The target is a cupin domain-containing protein from the Pseudonocardiaceae, and the sequence used here may be a single domain of it.

Target: MSEHPTVTAVDALAAELLDEAESHSARRTARTLVSGNSLRSTLIAMLTGTELAEHDSPPAGTLHVLGGTVLLRTPSRQWELAEGDLVPLPPERHSVYALSDATLLLTVALH

The binding site lies across several β-strands and their neighbouring loops, a surface that mixes arginines with small polar and nonpolar side chains. The binder is a nanobody of 112 residues, numbered sequentially along the chain without an antibody numbering scheme.

Starting design: EVQLVESGGGLVQAGGSLRLSCVASGITSDLDNMAWYRQPPGNERDWVATILDEAPDYADSVKGRFTVSRDNAKNTLYLQMNSLEPEDTATYYCWDMDRGIWGQGTLVTVSS

Predicted starting complex, target first:
Amino acid sequence: MSEHPTVTAVDALAAELLDEAESHSARRTARTLVSGNSLRSTLIAMLTGTELAEHDSPPAGTLHVLGGTVLLRTPSRQWELAEGDLVPLPPERHSVYALSDATLLLTVALH
Amino acid sequence: EVQLVESGGGLVQAGGSLRLSCVASGITSDLDNMAWYRQPPGNERDWVATILDEAPDYADSVKGRFTVSRDNAKNTLYLQMNSLEPEDTATYYCWDMDRGIWGQGTLVTVSS
Repeated sequence: MSEHPTVTAVDALAAELLDEAESHSARRTARTLVSGNSLRSTLIAMLTGTELAEHDSPPAGTLHVLGGTVLLRTPSRQWELAEGDLVPLPPERHSVYALSDATLLLTVALH
Repeated sequence: EVQLVESGGGLVQAGGSLRLSCVASGITSDLDNMAWYRQPPGNERDWVATILDEAPDYADSVKGRFTVSRDNAKNTLYLQMNSLEPEDTATYYCWDMDRGIWGQGTLVTVSS
């Protein structure tokens, strides 16, 4: 089944990225899975205790936790997200902190 | 063949600034997931900064002094280094996570 050129086995890749994160002192890594003019999807692996520091929110997006547990924070609120959870990205600046080793699928609108 | 070439290193006095560039050639997509690492003389290569999609982050030792950014129109990753200290002396490398490749490195020497 190769009619769509970029089928990704996300579960397998997520496991690979956790192994990659273990081998680098950044203790995190990522892979762009979908890249277009309007939308980007990124698979992110984070070892426990790492953080995607506070940054501006895209026009729209979702964060889907594929494994582990993370803390999504804005200046006023936070949410603990677990495997299987999907949330829209808050409109405020936000950060993501890994409460455990975690894998996330981030999808963002580029306009 | 995709290649990464760092430049902008050199000798600078403590308290000074440098801007490093990492230019990618042979690529067909953007520089989405990138990092800067550094290797002090006689030591292991250590993480300096990442940018994952749009989210930058920094090692504690450089927070507030270093800024990572990129210009995808130029296929270039940047590291702005301010308030340099002798401990920042190292060879600096860029790392492309999507493609699994390192640059060749650029030497930064900070003298007191």

At the start, the nanobody's CDR1 and CDR3 loops meet target residues T29 to T32, its CDR2 reaches between target R28 and R40, and its framework rests against the target loop at S25 and A26. All structures and binding effects described here are computed by a model, not measured. Each round mutates the best design so far, called the baseline, and is compared with it. Mutations always refer to the binder.

Round 1 combines D57H and D98Y. In CDR2, D57 forms a salt bridge with target R28 and rests on target A53; in CDR3, D98 hydrogen bonds to the backbone of target T32. The variant is predicted to bind much more weakly, and the model cannot place it reliably. Two polar anchors are altered at once, so either could be responsible. The starting design remains the baseline.

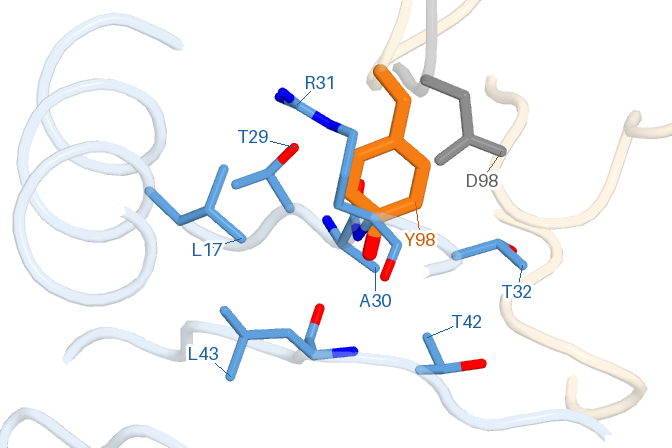
D98Y overlaid on the baseline pose near target A30, R31 and T32, with the old side chain gray, the new one orange and target residues blue. These views use one predicted model apiece and draw its polar contacts as dashes; only those that persist from model to model count as bonds in the text.

Round 2 pairs D32E with D98P. Binder D32, in CDR1, hydrogen bonds to target T32 and pairs with target R40, while D98 holds the T32 backbone. Predicted binding is far weaker, with no dependable pose, and both mutations are dropped. Glutamate keeps the charge but changes its reach, and proline constrains the loop and has no polar side chain; their effects cannot be separated.

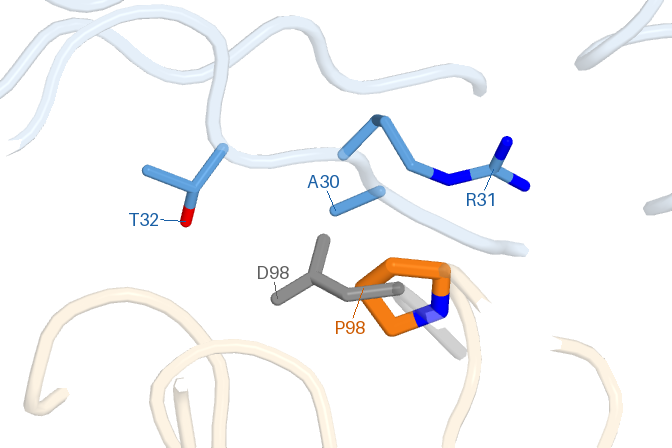
D98P overlaid on the baseline pose beside target A30, R31 and T32.

Round 3 makes D32G, removing the side chain that meets target T32 and R40. This design is predicted to bind more weakly and is set aside. Glycine makes no lasting contact. Binder D98 picks up additional contacts with target T32, but framework Y37 loses its hydrogen bond to the target A26 backbone. An empty space and a more flexible CDR1 may account for the loss.

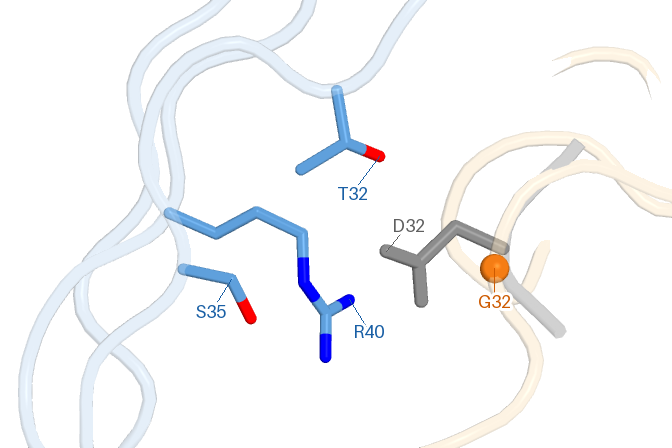
D32G with target T32, S35 and R40.

Round 4 tests D57N at the aspartate paired with target R28. The model predicts much weaker binding and finds no convincing pose, so D57 stays. Asparagine is nearly the same size and shape as aspartate but is neutral, which makes this an informative comparison: the negative charge facing R28 is probably what matters.

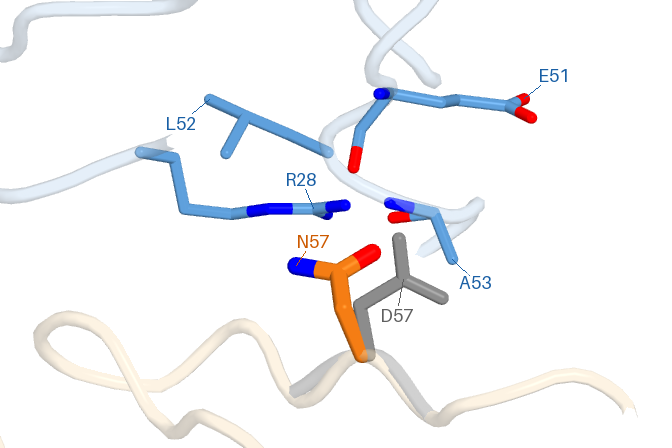
D57N overlaid on the baseline pose near target R28, E51, L52 and A53.

Round 5 introduces D53M and M97A. In CDR2, D53 forms a salt bridge with target R40 and touches L106; in CDR3, M97 lies against target T29 and bonds to R31 through its backbone. The pair is predicted to bind far more weakly and is rejected. M53 merely leans on R40, and A97 only grazes R31. The pose shifts, making a few new contacts but breaking the hydrogen bonds from binder D32 and N33 to target T32 and from Y37 to A26. Lost charge and lost bulk could both contribute.

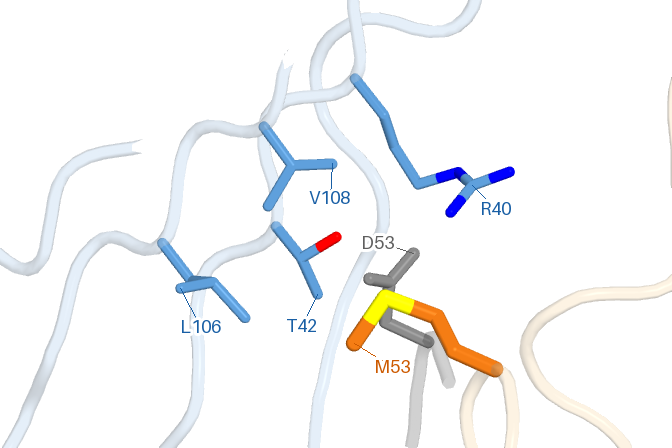
D53M with target R40, T42, L106 and V108.

Round 6 makes D98S, at the residue bonded to the target T32 backbone. Predicted binding becomes much weaker, no reliable pose emerges, and D98 is retained. Serine can form hydrogen bonds, but it is shorter and uncharged. Polarity alone appears insufficient at this position.

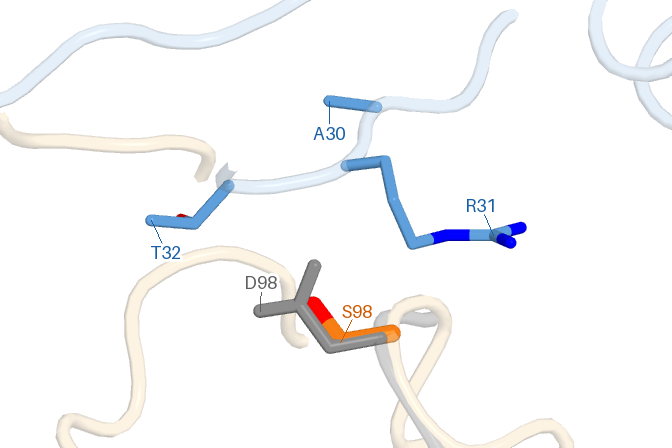
D98S overlaid on the baseline pose beside target A30, R31 and T32.

Round 7 tests A55I in CDR2, where the small alanine touches target H55. The variant is predicted to bind more tightly and becomes the baseline. Isoleucine contacts both target L52 and H55, and binder D57 gains contact with target L52 and a hydrogen bond to the A53 backbone. The larger nonpolar side chain probably fills spare room and settles the loop, enough to outweigh the loss of binder D32's salt bridge with target R40.

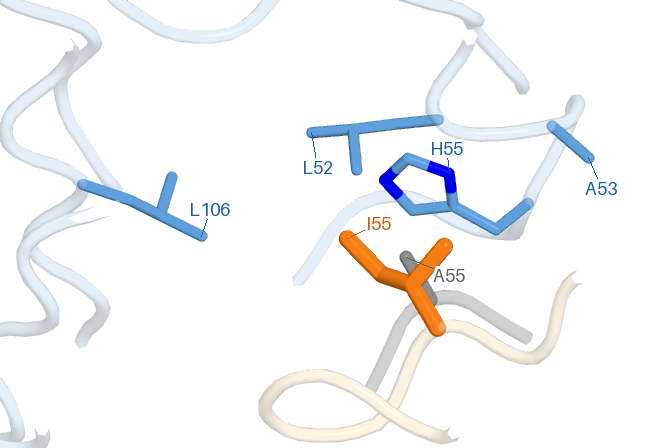
A55I with target L52, A53, H55 and L106.

Round 8 combines I55H and P56D. Binder I55 sits against target L52 and H55, while P56 only brushes target A53. Much weaker binding is predicted, without a trustworthy pose, and neither mutation is kept. Histidine may suit the nonpolar contact poorly, or replacing proline may loosen CDR2.

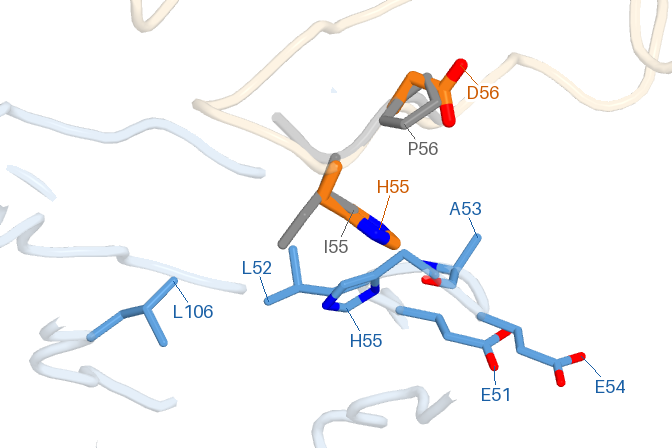
I55H and P56D overlaid on the baseline pose near target L52, A53, E54 and H55.

Round 9 pairs D57G with D98E. D57 now engages target R28, L52 and A53, and D98 touches target R31 as well as bonding to the T32 backbone. The variant is predicted to bind much more weakly, cannot be placed with confidence, and is discarded. Given round 4, losing the charge at 57 could be enough, so little is learned about glutamate at 98.

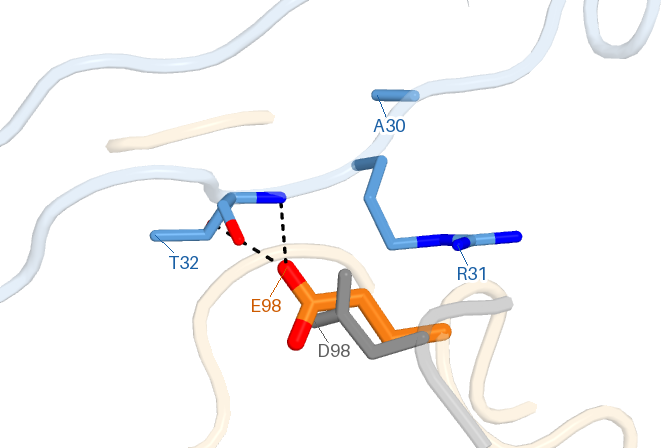
D98E near target A30, R31 and T32.

Round 10 makes D53L together with D98E, changing one aspartate paired with target R40 and another that meets target R31 and T32. Predicted binding is far weaker, and the baseline stands. E98 preserves the aspartate's contacts, whereas L53 lies against target T42. Binder E54 also loses its salt bridge to R40, and binder L52 leaves target R28, although binder D30 and D32 now pair with R40. This rearrangement suggests that D53L is the costlier mutation, but it is not tested alone.

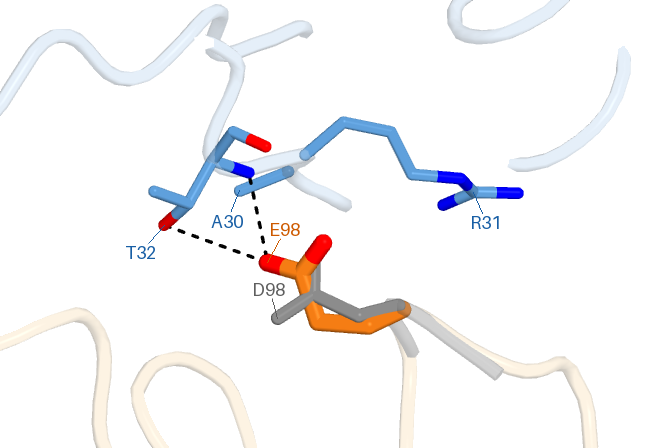
D98E with target A30, R31 and T32.

Round 11 tests M97L, where methionine rests on target T29 and makes a backbone hydrogen bond to R31. Predicted binding is essentially unchanged, so the baseline keeps M97. Leucine reproduces both contacts. This is reasonable, since the side chains are similar in bulk and a backbone bond requires no particular side-chain group.

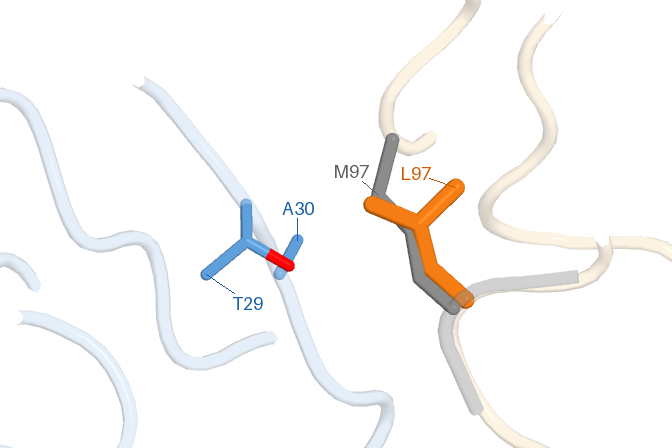
M97L with target T29 and A30.

Round 12 places D57W at the position that meets target R28, L52 and A53. The design is predicted to bind much more weakly, with no credible pose, and is not carried forward. Tryptophan can stack against arginine, but here it apparently cannot substitute for the salt bridge, and its bulk may add to the difficulty.

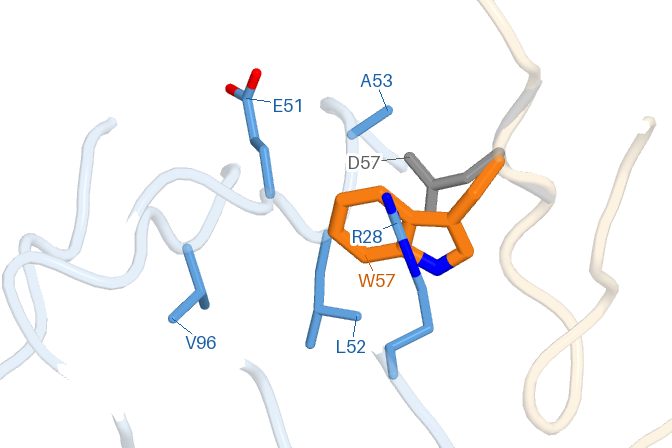
D57W overlaid on the baseline pose near target R28, E51, L52 and A53.

Round 13 combines two CDR2 mutations, L52I and E54Y. Binder L52 lies against target R28 and A30, and E54 forms a salt bridge with target R40. Tighter binding is predicted, and both mutations join A55I in the baseline. I52 keeps the leucine's contacts and adds target I44. Y54 gives up the salt bridge to lie against target H55, P58, L106 and V108, while binder M97 gains contact with target A30. Covering more nonpolar surface is the likely benefit, though the share due to each mutation is unknown.

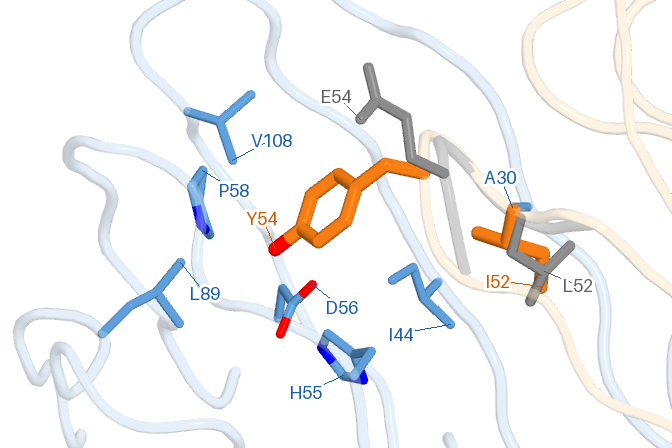
L52I and E54Y with target A30, I44, H55, P58 and V108.

Round 14 introduces D32I and I52R. Binder D32 hydrogen bonds to target T32, and I52 sits against target R28, A30 and I44. The model predicts far weaker binding and settles on no clear pose; both are dropped. Arginine would bring a positive charge into a largely nonpolar spot beside R28, a plausible cause, although D32I may contribute.

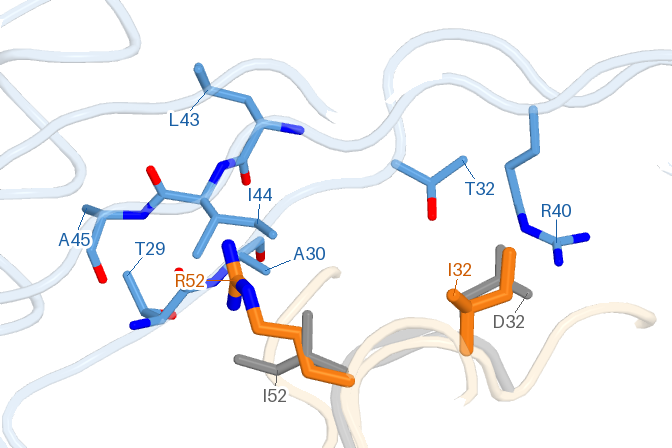
I52R and D32I overlaid on the baseline pose near target A30, T32, R40 and I44.

Round 15 pairs N33D with D57L. In CDR1, N33 touches target A30 and hydrogen bonds to T32, while D57 holds target R28, L52 and A53. The variant is predicted to bind much more weakly and is rejected. D33 keeps its contacts and adds a bond to the T32 backbone. L57 still touches target L52 and A53 but makes neither polar interaction. Binder D32 and Y37 lose their hydrogen bonds, and I52 leaves R28. The result again fits a need for charge at 57, without clearing N33D.

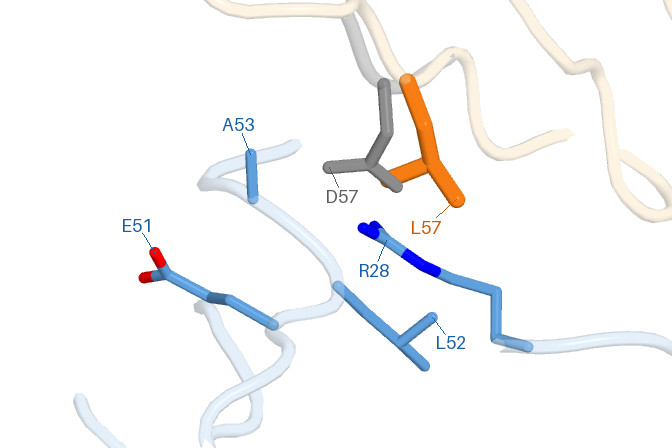
D57L with target R28, E51, L52 and A53.

Round 16 makes I55L and D98L, at the residue touching target L52 and H55 and the one bonded to the target T32 backbone. Predicted binding is much weaker, leaving the baseline as it is. L55 reaches only target L52, and L98 scarcely meets R31. Binder Y54 gains hydrogen bonds and D53 touches target L106, but D57 loses its bond to A53 and framework W102 leaves target H24. Round 6 makes D98L a likely cause, though leucine's shape at 55 may also matter.

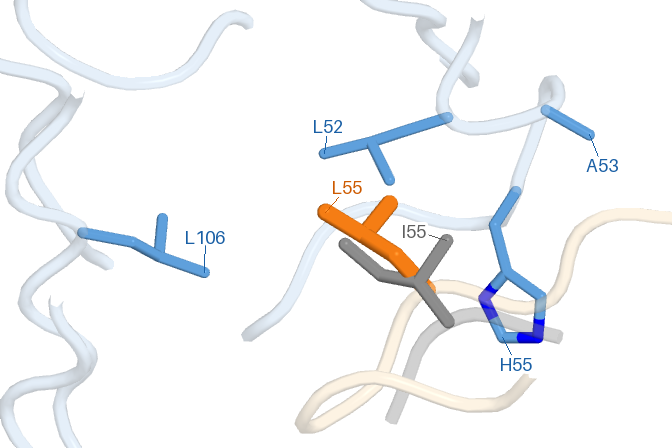
I55L with target L52, A53, H55 and L106.

Round 17 tests D32F, replacing the aspartate that hydrogen bonds to target T32. The variant is predicted to bind about as tightly as the baseline, which retains D32. Phenylalanine lies against target T32, S35 and R40, apparently trading the hydrogen bond for surface contact. Together with round 3, run on an earlier baseline, this suggests that occupying the position matters more than charge.

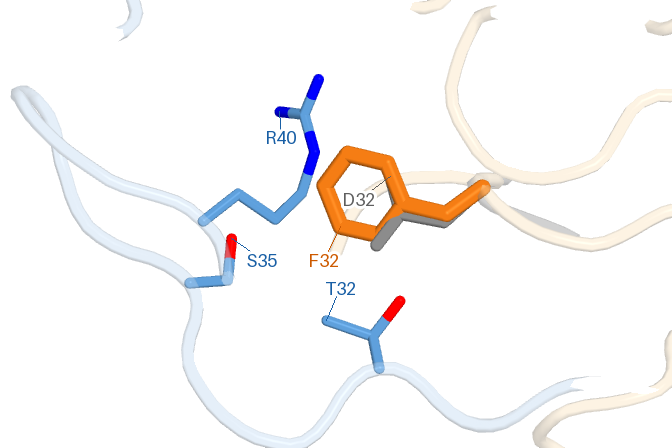
D32F with target T32, S35 and R40.

Round 18 combines I52E and D98L. Binder I52 contacts target R28, A30 and I44, and D98 bonds to the T32 backbone. Far weaker binding is predicted, with no reliable pose, and neither is adopted. Burying a carboxylate against A30 and I44 could be costly even with R28 nearby, but the change at 98 might explain the result by itself.

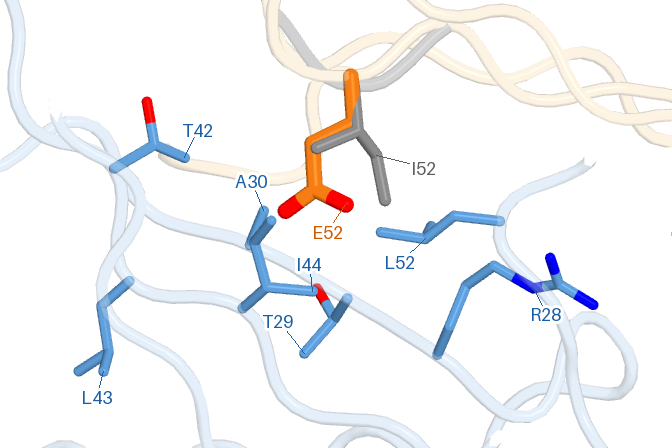
I52E overlaid on the baseline pose near target R28, A30, T42 and I44.

The best design overall is the round 13 baseline, carrying L52I, E54Y and A55I. It is predicted to bind much more tightly than the starting design, and its interface is modelled with confidence.

Final design: EVQLVESGGGLVQAGGSLRLSCVASGITSDLDNMAWYRQPPGNERDWVATIIDYIPDYADSVKGRFTVSRDNAKNTLYLQMNSLEPEDTATYYCWDMDRGIWGQGTLVTVSS

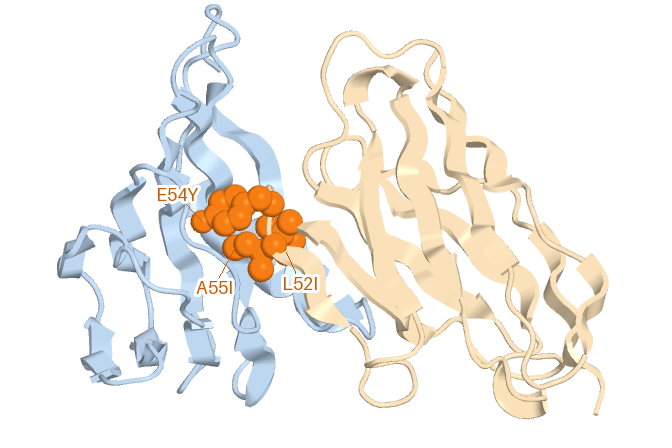
The final complex, with the target pale blue, the binder pale orange and side chains that differ from the start as orange spheres.

For this target, the predictions favor a nonpolar CDR2 core held between acidic anchors. Binder position 52 suits isoleucine against target A30 and I44, position 54 an aromatic ring over target H55, P58, L106 and V108, and position 55 isoleucine against target L52 and H55. The evidence for 52 and 54 is joint. The best-supported anchors are binder D57, facing target R28, and D98, at the T32 backbone. D53 opposite target R40 also appears worth keeping, although it is only ever changed alongside another residue.

Around this core, binder N33 bonds to target T32, and Y37, D46, W47, W95 and W102 engage the target loop from H24 to A26. Position 97 accepts methionine or leucine, and position 32 aspartate or phenylalanine. The predictions argue against neutral residues at 57 or 98, against glycine at 32 and, less certainly, against charged residues at 52. Salt bridges deserve individual judgment: those from binder 32 and 54 to target R40 are lost as predicted binding tightens, while every variant that replaces D57 is predicted to bind much more weakly.